Reading a nanobody's contacts on a HIT domain protein, one mutation at a time

The target is a HIT domain-containing protein from an Actinomycetes bacterium, a family named for its histidine triad motif. The binder is a nanobody of 119 residues. Numbers simply count along each chain.

Target sequence: MPSEPEDCLFCGLVADGDHVASADGFVAIRDINPLSDTHLLVLPERHVDTFKDIDAFPDEEAGRMLRFVAETARAVGLEDYRVLVNVGAGAGQTIFHLHWHVLGGRVDAGRVATALADVKG
Starting design: QVQLVESGGGLVQAGGSLRLSCGASGTDLSLLTVGWYRQASGKQRELVASITSGGIIYYADSVKGRFTISRDNAKNTVYLQMNSLKPEDTAVYYCKAEEEIRRGFINYWGQGTQVTVSS

In silico complex, binder last:
């Protein structure tokens, strides 16, 4: 089952963290183990486990989420960047609170290889 | 023809304040992402603060809590209020505006304004 909000690391960071940006039910935070020069996590404030649960968002809210991801990248000065989401433990999701990775600048190839190899349930 | 002009730089003692202005002609800044960058002598240019057309604001960690970016659409101007200035803030400050086009962005840069913070 999905983690409880009180046990979720990301729910805690939504509540008490230092946000790079926020708007309309979404926040952006820095990844503490960045894979690239700029590595942000964009996530809804409310707890939703995975991208599989995207139907929990009304169309208007889902659209705001996507626009916020793009605007956050613009705000931090990224012209070119990668956006990805890991869906499920088998694809490398380790924190079950929906979050988008925004990666800009030089990618640390060693850290990327380690992250892809180190899948934890 | 788009032009960005920075003003408000100068010499100030540590702990002081300055307000930088970025005025534009040939474009509407309210539709653009506008950022303040700085370049200290011998260093790479770094993003200090930005504001998107959607109102999302970013600050670099080194200035958060001390600097405030704002927009006055009636004057087509973006400001950077710099408080509690430190010698480490000494740099040339540049305004950048990003105009979104179909496949990318057009970047406009001002000529820069010098800020010098003495101890």
């Amino acid at each position: 089952m999905p983690s409880e909000p009180e046990d979720c690391l990301f729910c805690g960071l939504v509540a008490d963290g230092d946000h790079v940006a926020s708007a309309d039910g979404f926040v952006a935070i820095r990844d503490i183990n960045p894979l690239s020069d700029t590595h942000l996590l964009v996530l809804p404030e409310r707890h939703v486990d995975t991208f599989k649960d995207i139907d929990a968002f009304p169309d208007e809210e889902a659209g705001r989420m996507l626009r916020f991801v793009a605007e956050t990248a613009r705000a931090v000065g990224l012209e070119d960047y990668r956006v990805l989401v890991n869906v499920g433990a088998g694809a490398g999701q380790t924190i079950f609170h929906l979050h988008w990775h925004v990666l800009g600048g030089r990618v640390d190839a060693g850290r990327v290889a380690t992250a892809l190899a180190d899948v934890k349930g | 023809q788009v032009q960005l002009v920075e003003s408000g730089g100068g010499l100030v003692q540590a702990g002081g304040s300055l307000r930088l202005s970025c005025g534009a002609s040939g474009t509407d800044l309210s539709l653009l992402t506008v950022g303040w960058y700085r370049q200290a002598s011998g260093k790479q240019r770094e993003l200090v603060a930005s504001i998107t057309s959607g109102g999302i604001i970013y600050y670099a960690d080194s200035v958060k809590g001390r600097f405030t970016i704002s927009r006055d659409n009636a004057k087509n101007t973006v400001y950077l209020q710099m408080n509690s200035l430190k010698p480490e803030d000494t740099a040339v400050y540049y305004c950048k505006a990003e105009e979104e086009i179909r496949r990318g962005f057009i970047n406009y840069w001002g000529q820069g304004t010098q800020v010098t913070v003495s101890s």

Everything here is computed: the structures are models, and each verdict comes from a predicted interface score, not from an affinity measured at the bench.

The starting design sits on a helix of the target, around Phe68, Glu71, Arg74, Ala75 and Val76, and on a neighboring strand near Val20. The second binding loop does much of the work. Ser50 hydrogen-bonds to the backbone of Ala75, Thr52 hydrogen-bonds to Glu71, Ile56 packs against Phe68 and Glu71, and Tyr58 covers Val20, Ala75 and Val76. At the edge, the binder's Lys64 forms a salt bridge with Asp18. From the third loop, Glu100 pairs with Arg74, Phe105 lies against Arg74, and Asn107 hydrogen-bonds to Glu79. This is our first working design.

1. The first variant carries T52Y. Thr52 sits in the second loop, hydrogen-bonding to Glu71 and packing on Arg74 and Ala75. Status of T52Y: predicted affinity is diminished versus the working design, which stays as it is. The model gives the tyrosine no position we can trust. Its ring is much larger than threonine, and probably doesn't fit the space that threonine fills.

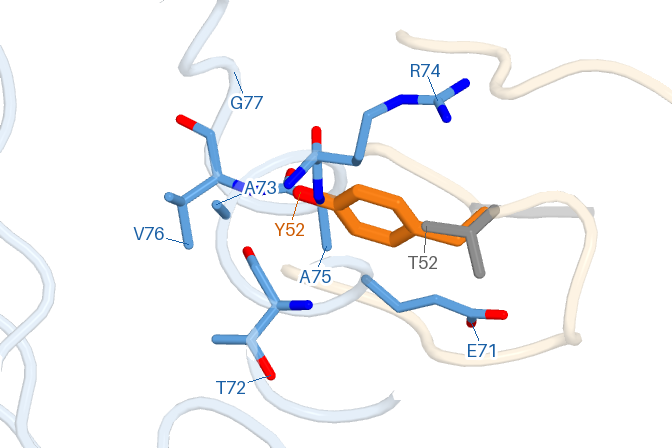
T52Y laid onto the earlier design's pose, with the old side chain in gray, the new one in orange and target residues Glu71, Arg74 and Ala75 among those in blue. Here and below, any dashes link polar atoms that lie close in one sampled model; the description keeps to bonds found in a majority of the models.

2. The next variant puts arginine at the same place, T52R, replacing the same hydrogen bond to Glu71 and the same packing on Arg74 and Ala75. The complex with T52R is likely looser than with the working design, so threonine stays. Again the new side chain has no reliable placement. Arginine could in principle attract Glu71, but it is bulky and would also bring positive charge near Arg74, which may be the trouble.

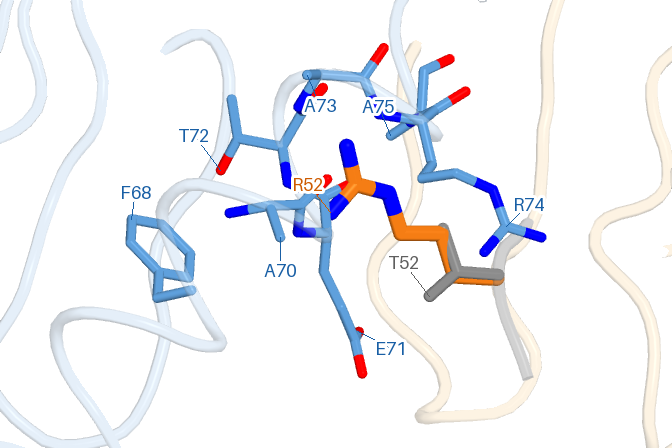
T52R laid onto the earlier design's pose, near target residues Glu71, Arg74 and Ala75.

3. Now a pair: T33S + I57F. Thr33, in the first loop, only grazes Arg74, and Ile57, in the second, only grazes Val20. Binding after T33S + I57F is predicted to be worse than that of the working design, and neither mutation is kept. Neither new residue is placed with confidence. Serine is smaller than threonine and phenylalanine bulkier than isoleucine, but the pair can't tell us which change matters.

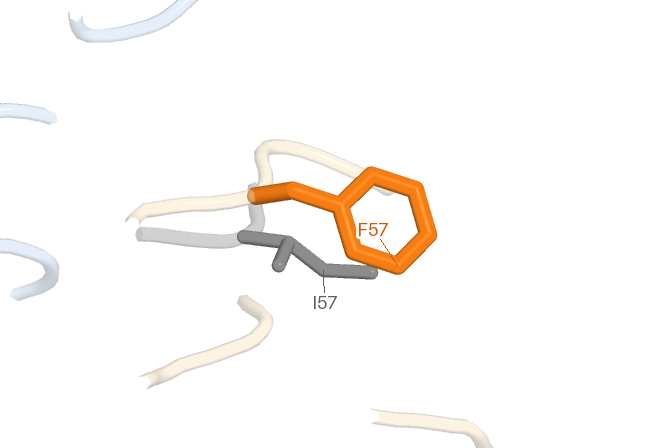
The I57F position, with no target residue close enough to be drawn.

4. This variant carries F105Y, in the third loop, where Phe105 packs on Arg74. Predicted affinity for the target after F105Y: improved. Tyrosine enters the working design. It still packs on Arg74, now also touches Glu79, and hydrogen-bonds to Arg74. Elsewhere, the backbone of Gly54 gains a hydrogen bond to Glu71. The likely reason is that tyrosine keeps the aromatic ring and adds a polar hydroxyl, useful beside charged residues.

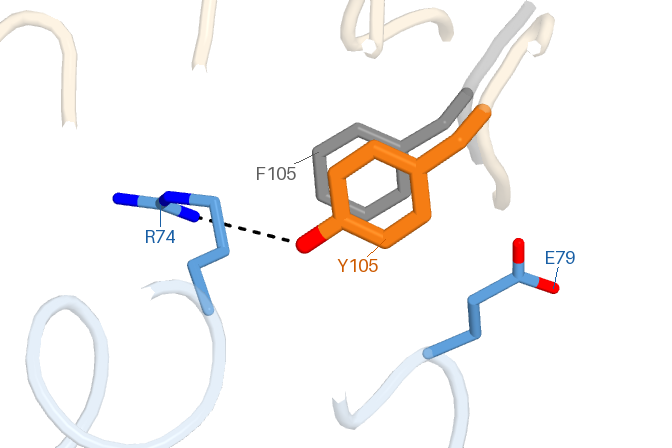
F105Y beside target residues Arg74 and Glu79.

5. Next comes R102G + Y105F. Arg102 has no steady contact with the target; Tyr105 has the hydrogen bond and packing just described. The model suggests that R102G + Y105F leaves affinity for the target far lower than before, and the working design keeps both of its residues. Neither replacement is confidently placed. Losing the tyrosine hydroxyl may contribute, but the two changes came together, so the blame can't be divided here.

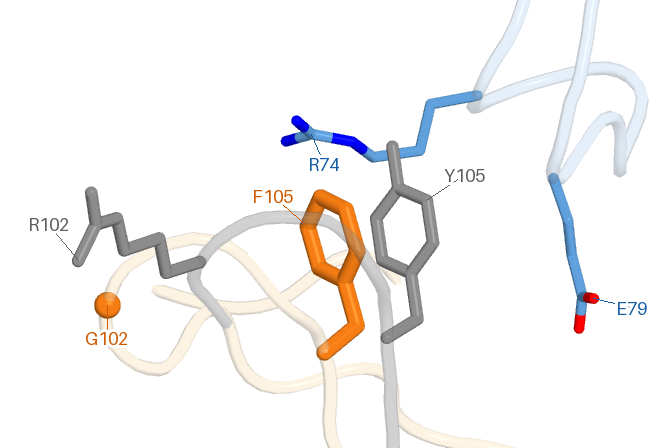
R102G and Y105F, with target residues Arg74 and Glu79.

6. Another pair, in the second loop: S53N + I56A. Ser53 just brushes Glu71, while Ile56 packs on Phe68 and Glu71. Status of S53N + I56A: predicted affinity is greatly diminished versus the working design, which is unchanged. Neither new side chain has a dependable position. Alanine is much smaller than isoleucine and would leave Phe68 less covered, a plausible cause, though asparagine's share is unknown.

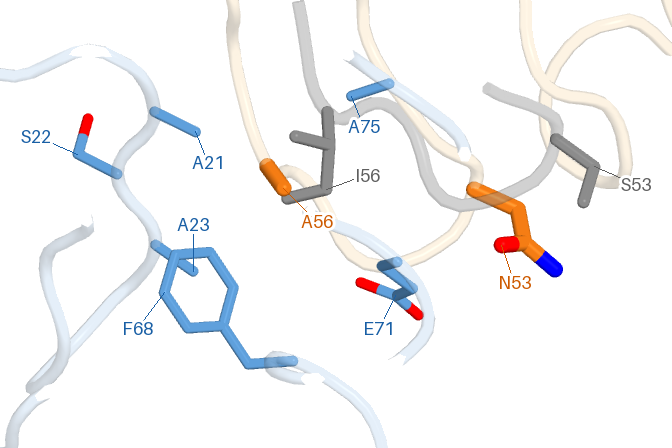
S53N and I56A, near target residues Phe68, Glu71 and Ala75.

7. Here Ser53 is changed alone, as S53G. The serine makes only that light touch on Glu71. The complex with S53G is likely no different from the one with the working design, and serine is retained. Glycine still brushes Glu71, although the neighboring Gly54 backbone loses its hydrogen bond to that residue. The serine side chain probably contributes little, since removing it costs so little; why the lost hydrogen bond doesn't show in the prediction is unclear.

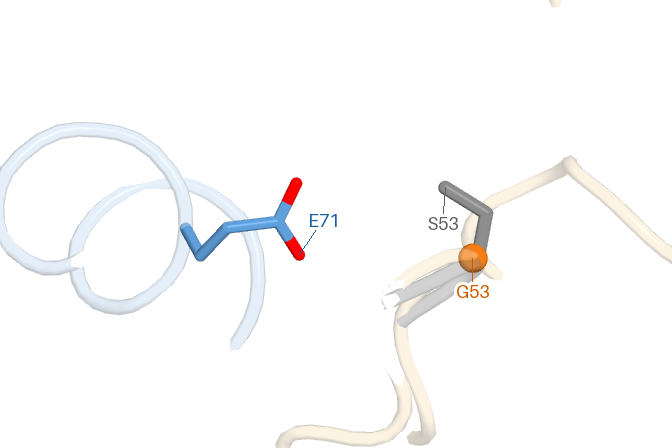
S53G beside target residue Glu71.

8. Back to Thr52 with a subtle mutation, T52S. In the working design, Thr52 hydrogen-bonds to Glu71 and packs on Glu71 and Ala75. Binding after T52S is predicted to be far worse than that of the working design, so threonine stays. The serine isn't confidently placed. It keeps the hydroxyl but lacks threonine's methyl group, which suggests that the small greasy contact matters as well as the polar one.

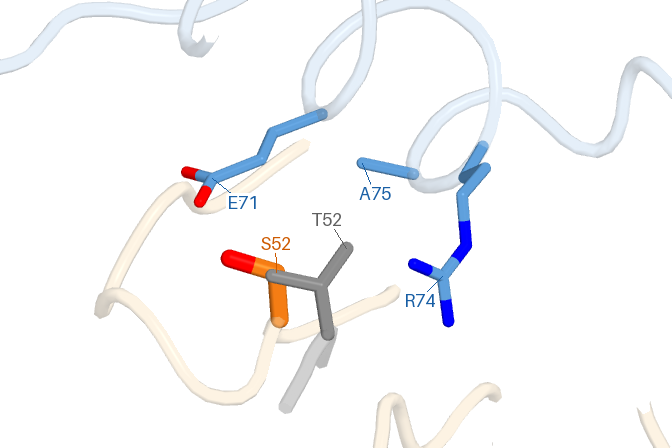
T52S near target residues Glu71, Arg74 and Ala75.

9. The variant S50A tests the start of the second loop, where the side chain of Ser50 hydrogen-bonds to the backbone of Ala75. Predicted affinity for the target after S50A: strongly reduced. Serine remains in the working design. The alanine has no trustworthy pose, and it has no hydroxyl with which to make that hydrogen bond, the simplest explanation for the drop.

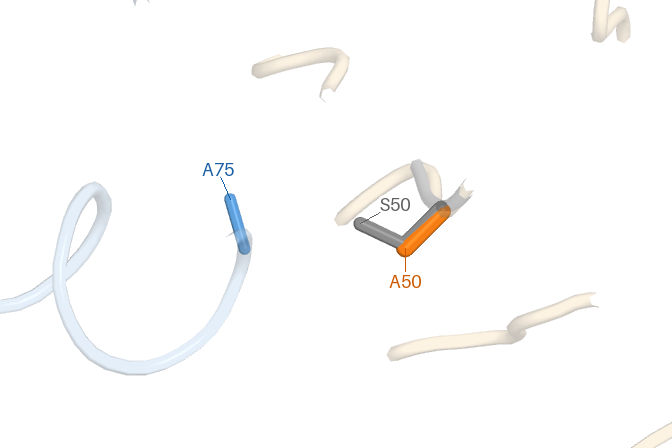
S50A laid onto the earlier design's pose, beside target residue Ala75.

10. T52R returns, this time alongside Tyr105. Thr52 still holds its hydrogen bond to Glu71 and its packing on Glu71 and Ala75. The model suggests that T52R leaves affinity for the target far lower than before, and the working design again keeps threonine. As earlier, the arginine can't be placed reliably. Its size and its charge near Arg74 remain the likely objections, and Tyr105 does not remove them.

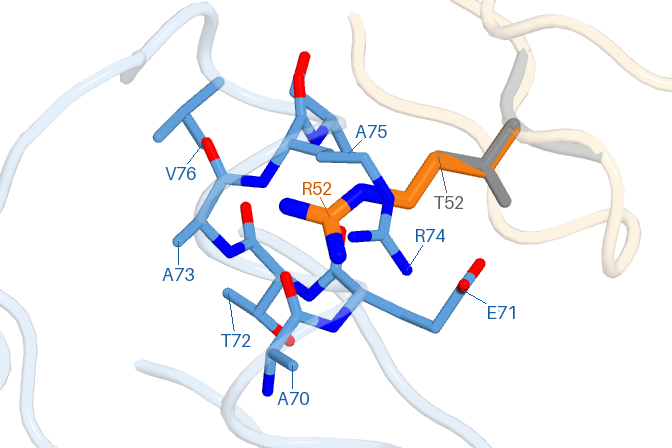
T52R laid onto the earlier design's pose, with target residues Glu71, Arg74 and Ala75 among those drawn.

11. Position 53 gets a charge with S53K, replacing the serine that just brushes Glu71. Status of S53K: predicted affinity is improved over the working design, and lysine is carried forward. The listed contact hardly changes, because Lys53 also makes only a light touch on Glu71. A positive side chain near a negative one may help through general attraction, but no firm salt bridge appears, so this stays a tentative reading.

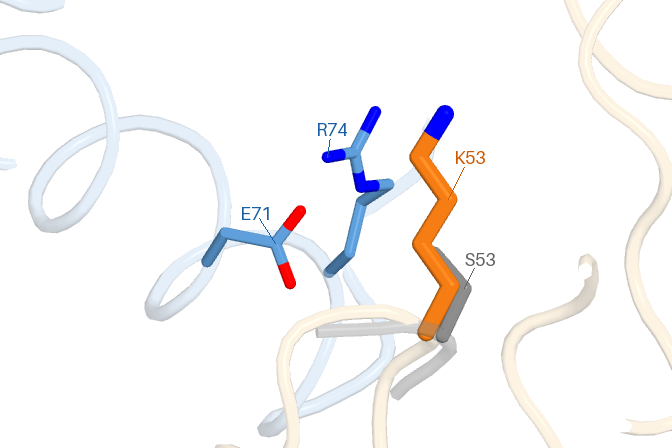
S53K near target residues Glu71 and Arg74.

12. In the third loop, the variant K96H replaces a lysine that lightly touches Glu79. The complex with K96H is likely looser than with the working design, and lysine is kept. Histidine makes no steady contact with the target. It is mostly uncharged at neutral pH, so it probably offers Glu79 less attraction than lysine does.

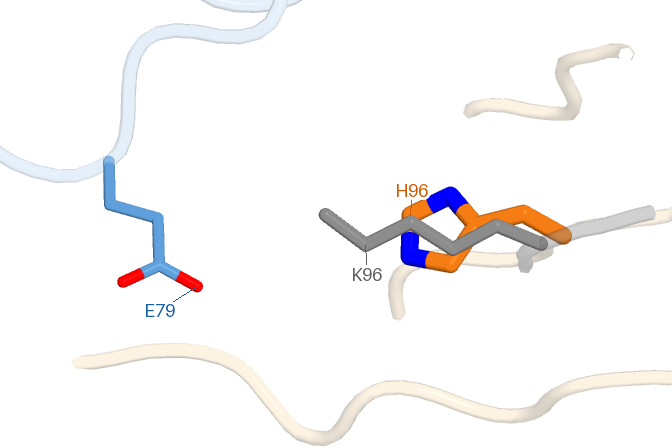
K96H beside target residue Glu79.

13. Y58L changes the tyrosine that packs on Val20, Ala75 and Val76. Binding after Y58L is predicted to be far worse than that of the working design, so tyrosine stays. The leucine isn't placed with confidence. It is greasy enough for these neighbors but smaller than tyrosine and not aromatic, so it likely covers less of the patch.

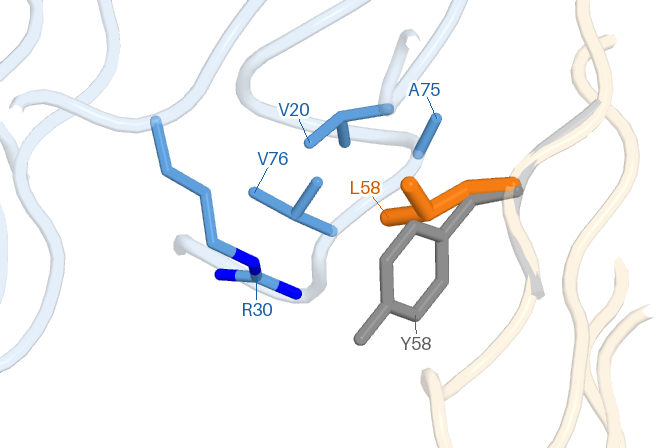
Y58L laid onto the earlier design's pose, near target residues Val20, Arg30, Ala75 and Val76.

14. R102G now comes alone. Arg102 has no steady contact with the target. Predicted affinity for the target after R102G: strongly reduced. Arginine stays in the working design. The glycine has no reliable pose, and the contacts don't explain the loss. Removing so large a charged side chain may disturb the third loop itself, but that is a guess.

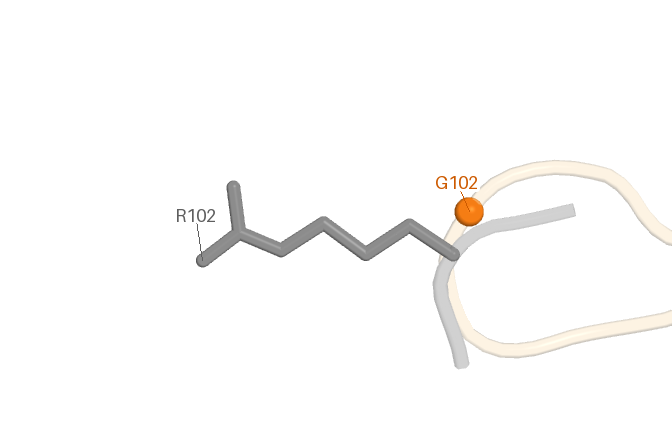
The R102G position, with no target residue close enough to be drawn.

15. The pair I56V + K96R makes two conservative changes. Ile56 packs on Phe68 and Glu71; Lys96 lightly touches Glu79. The model suggests that I56V + K96R leaves affinity for the target lower than before, and neither mutation is adopted. Val56 keeps both of its contacts, while Arg96 makes no steady one. Valine is slightly smaller and may fill the site less well, but arginine could equally be at fault.

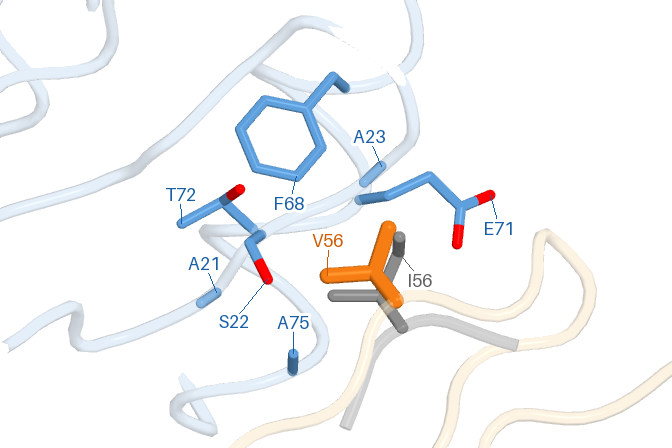
I56V near target residues Phe68, Glu71 and Ala75.

16. Next, I57L + Y58W. Ile57 grazes Val20 and Ala21, and Tyr58 packs on Val20, Ala75 and Val76. Status of I57L + Y58W: predicted affinity is diminished versus the working design, which keeps both residues. The new side chains hold the same contacts, and Tyr105 gains a hydrogen bond to Arg74. Against that, Thr52 no longer packs on Glu71, and Lys64 loses a hydrogen bond to the backbone of His19. Tryptophan's extra bulk may shift these neighbors, though leucine's part can't be separated.

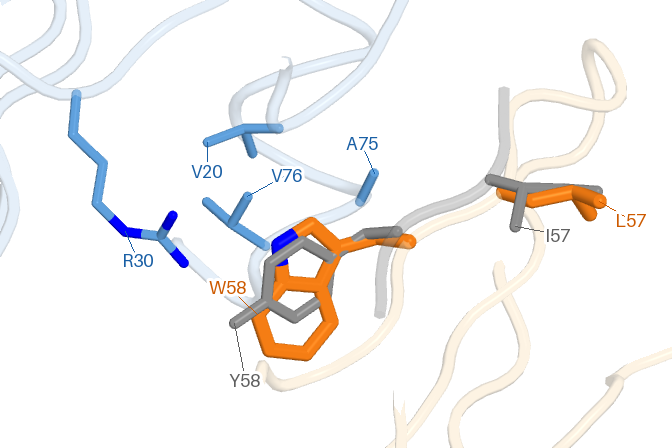
I57L and Y58W, near target residues Val20, Arg30, Ala75 and Val76.

17. The variant L31D + E98Q changes the first and third loops. Neither Leu31 nor Glu98 has a steady contact with the target in the working design. The complex with L31D + E98Q is likely tighter than with the working design, so both are carried forward. Gln98 lightly touches Leu78 and Glu79; Asp31 still has no steady contact. Thr33 and Thr52 now pack on Arg74, while Tyr105 no longer does, and Lys53 sits near Arg74 with like charge. Replacing a negative residue near Glu79 with a neutral one plausibly eases repulsion, but the credit can't be divided.

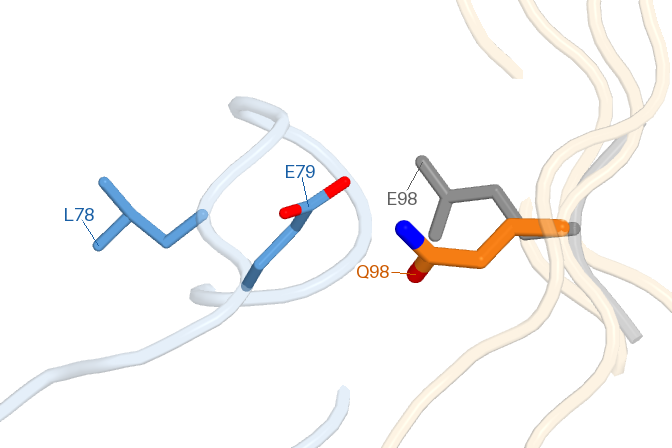
E98Q near target residues Leu78 and Glu79.

That last variant is the overall best. It differs from the start by L31D + S53K + E98Q + F105Y, and is predicted to bind far better, with moderate confidence in its modeled interface.

Final design: QVQLVESGGGLVQAGGSLRLSCGASGTDLSDLTVGWYRQASGKQRELVASITKGGIIYYADSVKGRFTISRDNAKNTVYLQMNSLKPEDTAVYYCKAQEEIRRGYINYWGQGTQVTVSS

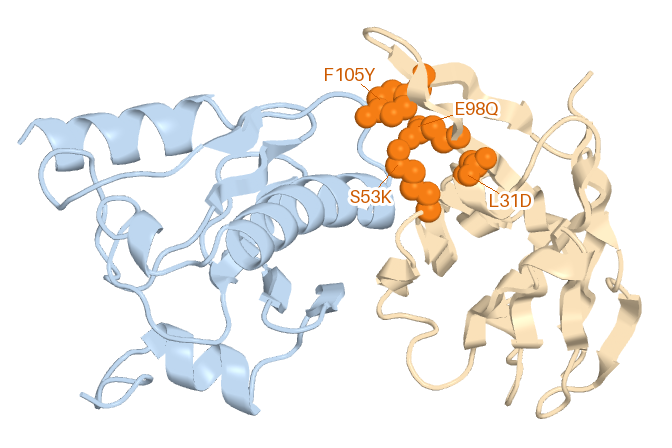
The whole final complex, with the target in pale blue, the binder in pale orange and the side chains that differ from the start as orange spheres.

So what does this target want from a binder? Along the helix, the predictions favor a close, modest fit. Position 50 needs a small side chain that can hydrogen-bond to the backbone of Ala75; serine does, alanine can't. Position 52 favors threonine, with both hydroxyl and methyl: tyrosine, arginine and serine all fare worse.

Position 58 favors tyrosine over the Val20, Ala75 and Val76 patch. Leucine is much worse, and tryptophan did not help when paired with I57L. Position 56 appears to want isoleucine's full greasy bulk against Phe68, though both tests of it came in pairs.

Around the charged residues, the predictions favor polarity and suitable charge. Tyrosine at 105 beats phenylalanine beside Arg74 and Glu79. Lysine at 53 helps near Glu71, where glycine merely matches serine. Lysine at 96, which forms a salt bridge with Glu79 in the final model, is better than histidine; arginine there was tried only in a losing pair. Glutamine at 98 may suit Glu79 better than glutamate, but it arrived with L31D.

Avoid bulk or a shortened side chain at 52, loss of the hydroxyl at 50, and loss of the aromatic ring at 58. Leave Arg102 alone too: it touches nothing on the target steadily, yet the predictions fall sharply without it.